# Shaping a nanobody against a Microviridae nonstructural protein

The target is a nonstructural protein, or possibly one domain of it, from the Microviridae, a family of small single-stranded DNA phages.

Target sequence: MITPMFCVYDITANLFGAPFLATNAPVAIRQFQQELTNEQVSGPMQTHPQDFKLFEVAVFNNEHGRILPHDQPLFLYQGSAKN

The binder is a nanobody (VHH) of 126 residues, which starts as: QVQLVESGGGLVQAGGSLRLSCAASGNITRDYTMGWYRQTPGSQRELVATIEMLASGGAGNTNYVDSVKGRFTISGDNAKNTVYLQMSSLKPEDTAVYYCNLELKSRFIDSKTNYWGQGTQVTVSS

Predicted complex (target, then binder):
Amino acid sequence: MITPMFCVYDITANLFGAPFLATNAPVAIRQFQQELTNEQVSGPMQTHPQDFKLFEVAVFNNEHGRILPHDQPLFLYQGSAKN
Amino acid sequence: QVQLVESGGGLVQAGGSLRLSCAASGNITRDYTMGWYRQTPGSQRELVATIEMLASGGAGNTNYVDSVKGRFTISGDNAKNTVYLQMSSLKPEDTAVYYCNLELKSRFIDSKTNYWGQGTQVTVSS
Repeated sequence: MITPMFCVYDITANLFGAPFLATNAPVAIRQFQQELTNEQVSGPMQTHPQDFKLFEVAVFNNEHGRILPHDQPLFLYQGSAKN
Repeated sequence: QVQLVESGGGLVQAGGSLRLSCAASGNITRDYTMGWYRQTPGSQRELVATIEMLASGGAGNTNYVDSVKGRFTISGDNAKNTVYLQMSSLKPEDTAVYYCNLELKSRFIDSKTNYWGQGTQVTVSS
């Protein structure tokens, strides 16, 4: 079947992280939001959440082992600078 | 925050053995790397050994600095988030403060977070 593929973009580094799969965009957004608020970790995503955006970049076809990139990364969600 | 608690250091004669342990707090639900570093006064912290702690359970690859290969063995217990360093055939040159380290890679970005223990003294007398 076709499974969407996502990347997190670091605005400060101007780099995309490694792609990951999730069931759909709402699930990927929830996982991203959970990581931004993860109290167990003190990395850049937790200290500067506004510097990170979530994109859908491709779909993965698991019947044929093919990655089909989007023409452009599709913006889904950006972290907020929280108090 | 992840916190690390080390134990098992002490004084031992050359040729002897010690076993260090380090327990990580919290329920870590992703792959991580734990290991041991050592430091003498006036020197930088030196890698001793690392082990991959897999979220699926069990342990992955180990790595050792050349000077301890064949003498030290690192092992892990994923259920307890604990690693052990079995040190055998100890030499006076192994005298140092040994620090436990836990390294988490972000799932999402090319970033790593390192946590360190307080250190435990190992002294090997001749």

The site on the target draws on strands (V8, D10, L15, F16, F20, F52), helices (Q31, F32, E35, P44, M45) and loops (G17, A18, and N38 through S42). Residues are numbered sequentially along each chain, without an antibody numbering scheme.

All structures and binding outcomes here are computed, and none has been measured. A script chooses the substitutions, and each mutant is built from and compared with the incumbent, the best design so far.

## CDR3 and its neighbouring loops

The starting nanobody cannot be placed reliably on the target, so its residues have no known partners. What does F108R/I109L/T113N do, trading an aromatic ring in CDR3 for a positive charge alongside two milder changes?

Prediction: The mutant comes out behind, and its placement is also uncertain. No contacts explain the loss, and no single substitution can be blamed.

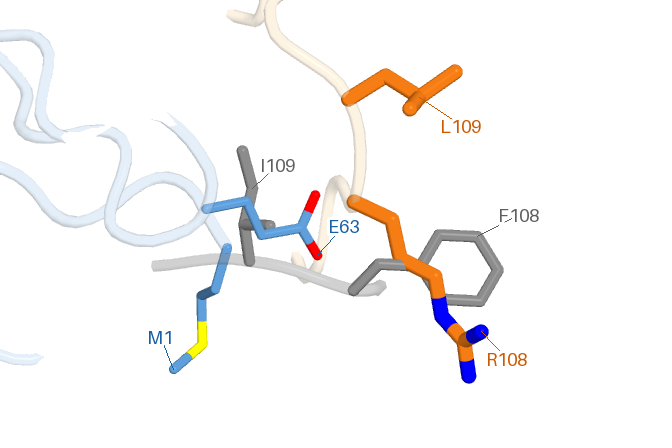
F108R and I109L near target M1 and E63, with the old binder laid onto the new pose; old side chains are gray, new ones orange and target residues blue. The close-ups each come from a single predicted structure, whose polar contacts are dashed; the text goes by what most predictions agree on, which may be fewer bonds.

How about R30N/F108P/Y115F, which removes a charge from CDR1 and, in CDR3, introduces a proline and drops a hydroxyl?

Prediction: Computed binding goes down, still without a dependable pose. Proline restricts the backbone as well as removing the ring, but its effect cannot be separated from the others.

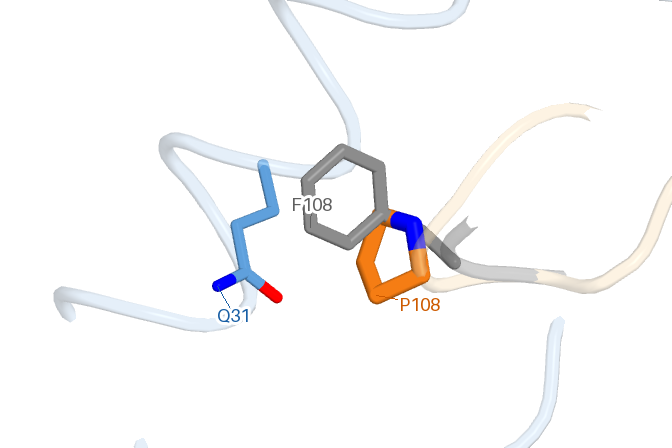
F108P near target Q31, with the old binder laid onto the new pose.

What happens with L54R/S111Q/N114Q, which puts a charge in CDR2 and lengthens two polar side chains in CDR3?

Prediction: Predicted binding is essentially unchanged and the pose remains unresolved. The starting design stays the incumbent.

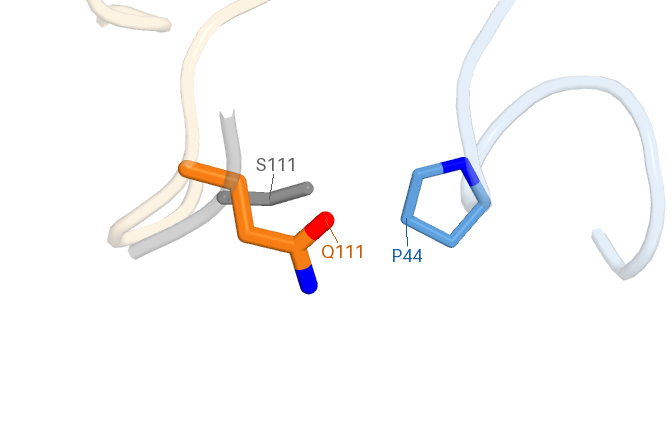
S111Q beside target P44.

R30S/Y115P shortens the CDR1 arginine and replaces a CDR3 tyrosine with proline. How does the binder fare without these two large side chains?

Prediction: It is a poorer predicted binder. With no trustworthy placement, the cause stays open.

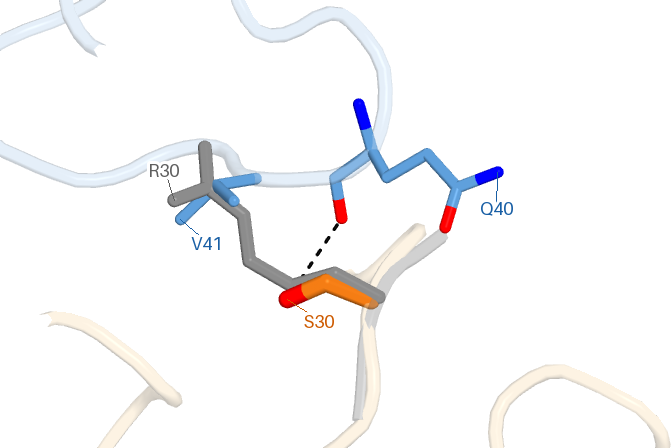
R30S near target Q40 and V41, with the old binder laid onto the new pose.

What does F108A do alone, cutting the CDR3 phenylalanine back to a methyl group?

Prediction: Predicted binding is reduced. There are still no reliable contacts, but this isolated change suggests that the ring contributes something alanine cannot.

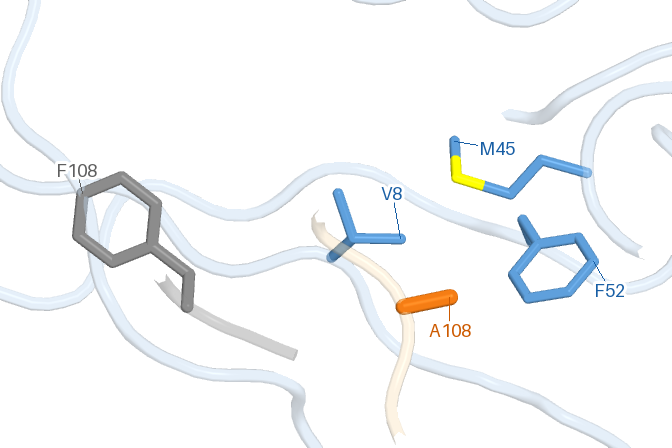
F108A near target V8, M45 and F52, with the old binder laid onto the new pose.

L104E/F108H/T113L makes two hydrophobic CDR3 positions more polar and a polar one hydrophobic. Where does that leave the design?

Prediction: It falls behind the incumbent, with no settled pose to show why.

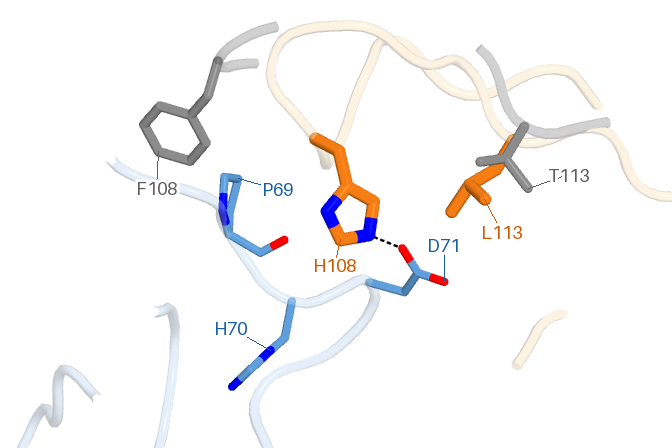
F108H and T113L near target P69, H70 and D71, with the old binder laid onto the new pose.

What about R30S/F108Y/I109F, which shortens the CDR1 arginine and sets two aromatic rings side by side in CDR3?

Prediction: Computed binding goes down, and the placement stays uncertain. Keeping a ring at 108 is not enough in this combination.

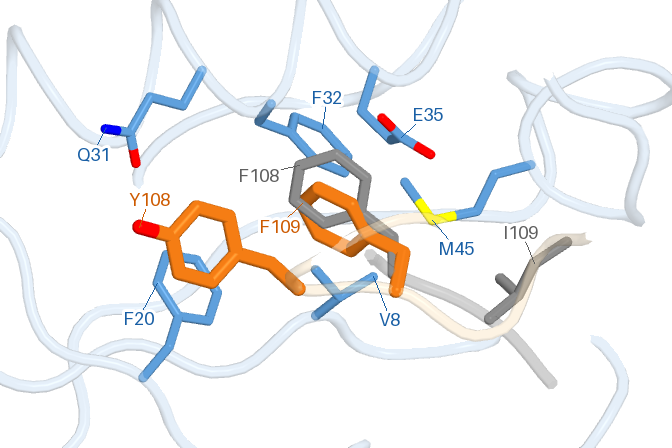
I109F and F108Y near target V8, F20, Q31, F32, E35 and M45, with the old binder laid onto the new pose.

What does a negative charge in CDR3 do, introduced by S111D?

Prediction: Predicted binding stays about level, with no clear pose. None of the substitutions so far is carried forward.

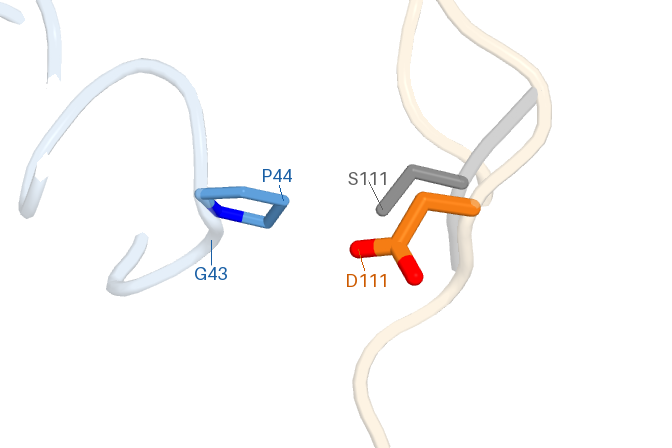
S111D beside target G43 and P44.

## Along CDR3 from position 104 to 111

Binder L104 has no assignable contacts. What follows from L104Y, which gives this CDR3 position a ring tipped with a hydroxyl?

Prediction: Predicted binding is improved, and the mutant becomes the incumbent. The nanobody now has a credible pose, in which Y104 hydrogen-bonds to target E35 and rests against target V41. Tyrosine plausibly helps here by offering both a donor to the carboxylate and a nonpolar face to the valine.

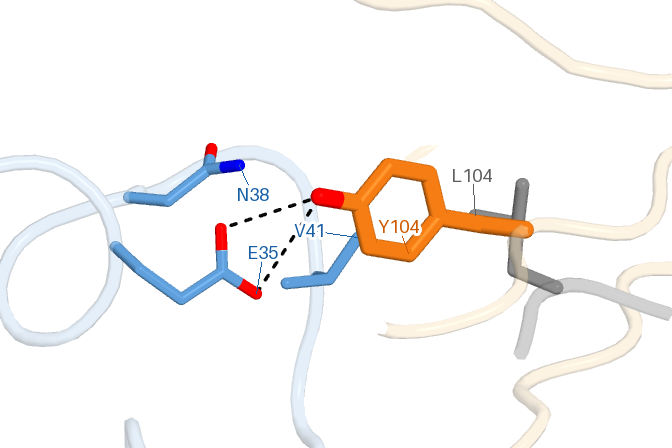
L104Y with target E35, N38 and V41.

In this pose, binder F108 lies against target V8, F20, Q31, E35 and M45, and binder I109 against target V8, P44, M45 and F52. In CDR1, G26 grazes target Q40. What does G26S/F108I/I109Y do?

Prediction: Computed binding drops steeply, and the pose is no longer reliable. The CDR3 pair sits on a largely hydrophobic patch, and reversing its order of ring and branched chain may spoil the fit, although G26S could contribute too.

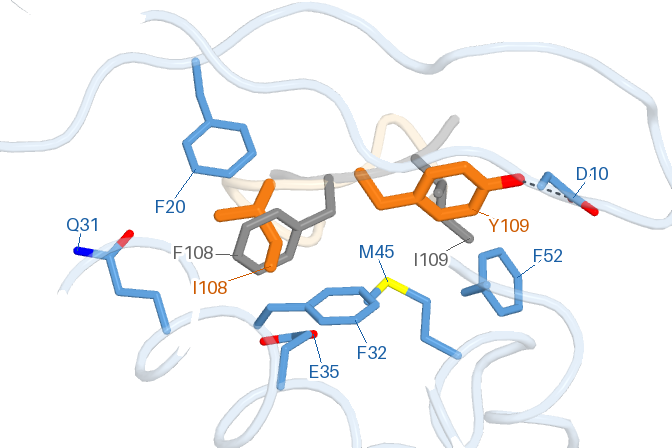
F108I and I109Y with target D10, F20, Q31, F32, E35, M45 and F52.

Binder S111 only brushes target P44. How does the much larger side chain of S111Y fare?

Prediction: The mutant comes out ahead, and S111Y joins L104Y in the incumbent. Y111 lies against target G43 and P44. Elsewhere, the backbone of binder S25 gains a hydrogen bond to target Q40, while binder Y115 loses its bond to the Q40 backbone. Aromatic rings stack well on proline and on the exposed backbone at glycine, which may be why tyrosine helps where aspartate, or glutamine amid other changes, makes little difference.

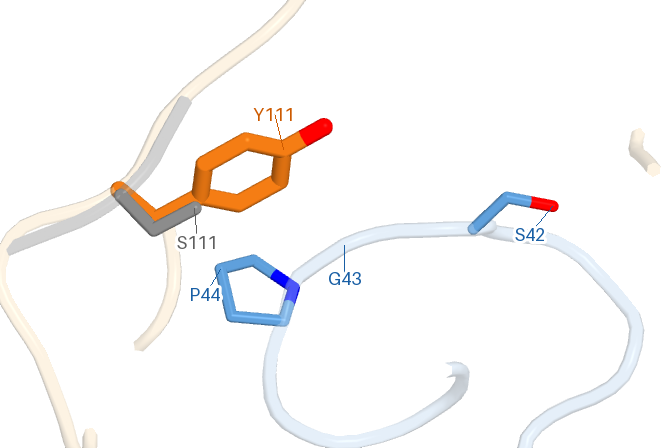
S111Y with target S42, G43 and P44.

## The Q40 loop, E35 and the hydrophobic patch

N27 in CDR1 lightly touches target Q40, and Y115 in CDR3 leans on target V41. What comes of shrinking one and enlarging the other with N27G/Y115W?

Prediction: Predicted binding is about the same, and the incumbent stays. G27 skims target Q40, while W115 makes only glancing contact with Q40 and V41. The backbone of binder G26 gains a hydrogen bond to Q40, but backbone bonds from binder Q1 to target E39, and from binder V2 and S25 to Q40, disappear. These particular bonds seem to matter little.

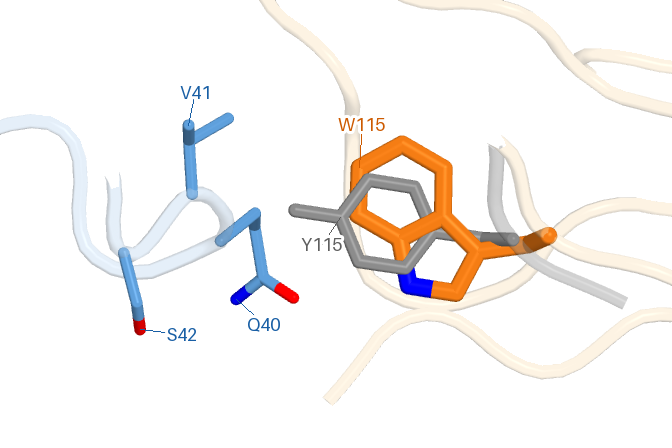
Y115W with target Q40, V41 and S42.

Binder I109 meets target V8, P44, M45 and F52. What does I109F do by itself, offering this patch a larger hydrophobic group?

Prediction: The mutant is a far poorer predicted binder and can no longer be placed with confidence. The chemistry looks compatible, so the difficulty may be accommodating a rigid ring in CDR3 as this incumbent holds it.

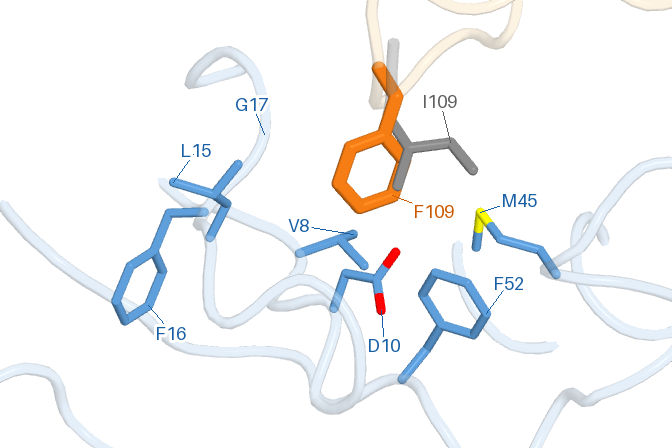
I109F with target V8, D10, L15, F16, G17, M45 and F52.

Binder Y104 hydrogen-bonds to target E35 and contacts V41, while R107, also in CDR3, hydrogen-bonds to target Q31. What happens when Y104L/R107L turns both into leucine?

Prediction: Computed binding goes up and both substitutions are kept, returning position 104 to its starting residue. L104 rests on target Q40, and L107 lies against target E35 while hydrogen-bonding to it through the backbone. Binder F108 now reaches target F32, binder T113 bonds to the backbone of target S42, and the backbone of binder N27 bonds to Q40. Binder V2 and S25 lose their bonds to Q40, and I109 leaves target V8.

These scattered changes suggest that the loop reseats itself, perhaps making the tyrosine at 104 dispensable now that Y111 and L107 are present. Neither leucine can take the credit alone.

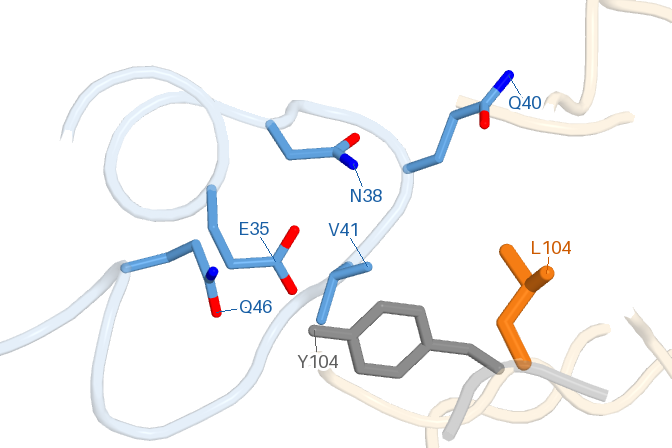
Y104L with target E35, N38, Q40, V41 and Q46.

G26 and I28 in CDR1 each just reach target Q40, and binder L107 holds target E35. What is the effect of G26F/I28L/L107Y?

Prediction: Predicted binding is greatly reduced. F26 settles against Q40, but L28 and Y107 find no lasting partner. Binder V2, N27 and L104 lose their Q40 contacts, although L104 picks up target V41 and I109 regains target V8. Losing the hold on E35 and crowding Q40 are both plausible causes.

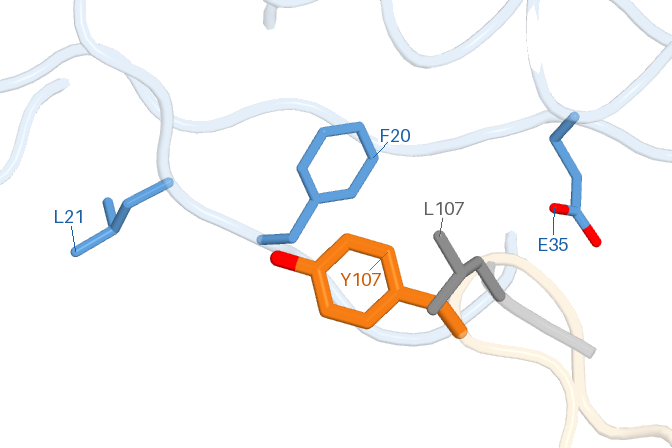
L107Y with target F20, L21 and E35.

Binder L104 touches target Q40, F108 sits among target V8, F20, Q31, F32, E35 and M45, and Y111 covers target S42, G43 and P44. How does L104F/F108I/Y111L fare, redistributing the rings along CDR3?

Prediction: It comes out far behind, without a dependable pose. All the new side chains are hydrophobic, so shape and position probably matter beyond hydrophobicity alone.

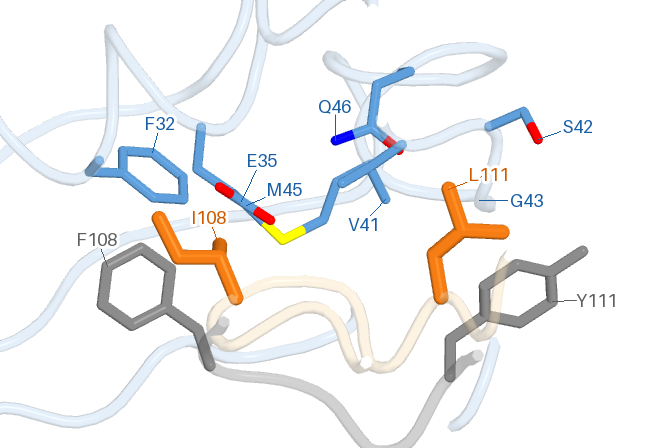
F108I and Y111L near target F32, E35, V41, S42, G43 and M45, with the mutant laid onto the earlier design's pose.

What about L107F/Y111F, which puts a ring in place of the leucine on target E35 and removes the hydroxyl from the tyrosine over target S42 to P44?

Prediction: Computed binding falls sharply, and the placement becomes unreliable. Both mutants with a ring at 107 suffer large losses, hinting that there is little room for one, but the missing hydroxyl at 111 may also matter.

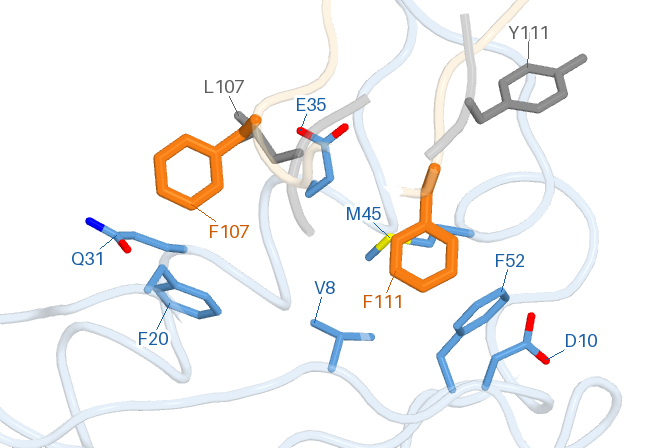
Y111F and L107F with target V8, D10, F20, Q31, E35, M45 and F52.

## CDR2 and the borders of the patch

E52 and A55 in the binder's CDR2 make no consistent contact with the target, and binder I109 now touches target P44, M45 and F52. What does E52L/A55P/I109F do?

Prediction: This is a better predicted binder, and all three substitutions enter the incumbent. F109 spreads across target V8, D10, G17, M45 and F52, while binder L52 and P55 still have no steady partner. Binder L104 gains target V41, and Y111 slips off target G43.

I109F alone is very costly in the earlier background of Y104 and R107, so its effect appears to depend on context. The leucines at 104 and 107 may position the loop to admit the ring, or the CDR2 changes may help indirectly. No mutant separates these explanations.

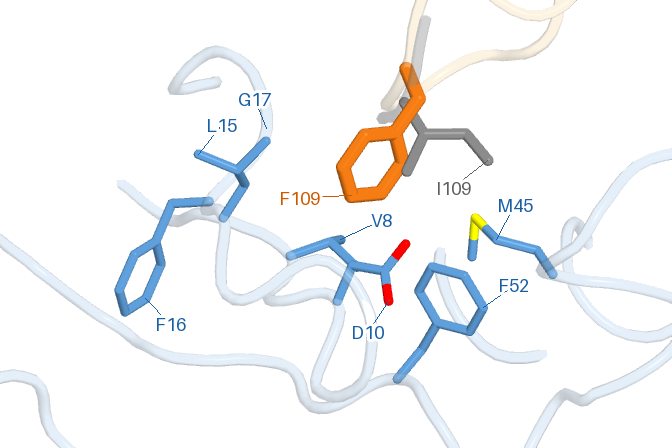
I109F with target V8, D10, L15, F16, G17, M45 and F52.

R30 in CDR1 forms a salt bridge with target E35, which S106 in CDR3 only grazes. What results from the conservative pair R30K/S106T?

Prediction: Predicted binding is strongly reduced, and the incumbent stays. K30 keeps the salt bridge, T106 rests on target V41, and framework residue V2 loses its contact with target Q40. These modest shifts do not explain so large a loss.

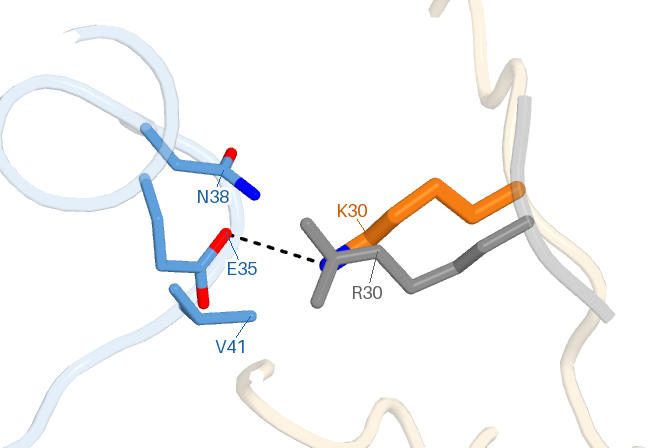
R30K with target E35, N38 and V41.

## The interface as a whole

The best design overall carries E52L/A55P/R107L/I109F/S111Y. It comes out far ahead of the starting nanobody in the prediction, and its interface is modelled with moderate confidence.

Final sequence: QVQLVESGGGLVQAGGSLRLSCAASGNITRDYTMGWYRQTPGSQRELVATILMLPSGGAGNTNYVDSVKGRFTISGDNAKNTVYLQMSSLKPEDTAVYYCNLELKSLFFDYKTNYWGQGTQVTVSS

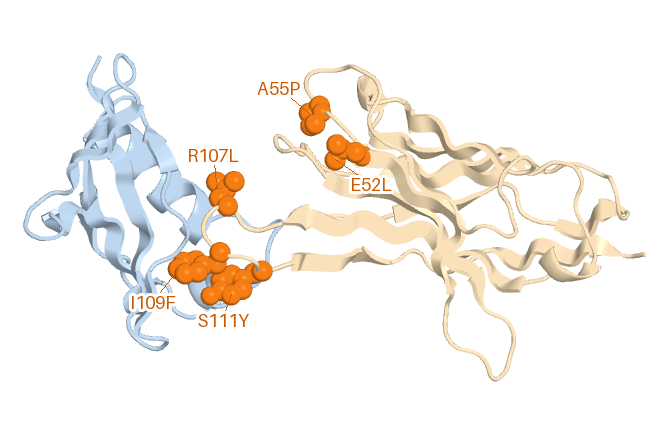
The whole final complex, with the target pale blue, the binder pale orange and the side chains that differ from the start as orange spheres.

The predictions favor an interface carried by CDR3, with phenylalanine at binder position 108 against target V8, F20, F32 and M45. Every mutant that replaces it falls behind, although only F108A tests it alone. Position 109 suits a hydrophobic side chain facing target M45 and F52, with phenylalanine favored only in the company of L104, L107 and the altered CDR2. At 111, a tyrosine over target P44 is supported by a single substitution.

Around this core, the models favor contacts with target E35 and the Q40 loop. Binder R30 supplies a salt bridge to E35, and L107 adds packing and a backbone hydrogen bond. Binder L104 lies on target Q40 and V41, though tyrosine is preferred there in the starting background. Binder T113 touches V41 and bonds to the backbone of target S42, while binder V2, N27 and Y115 gather around Q40.

The predictions argue against replacing F108 and, less cleanly, against rings at 107 or the R30K/S106T pair. They also caution against assuming that a conservative change is safe, or that a substitution will behave the same way once its neighbours have changed.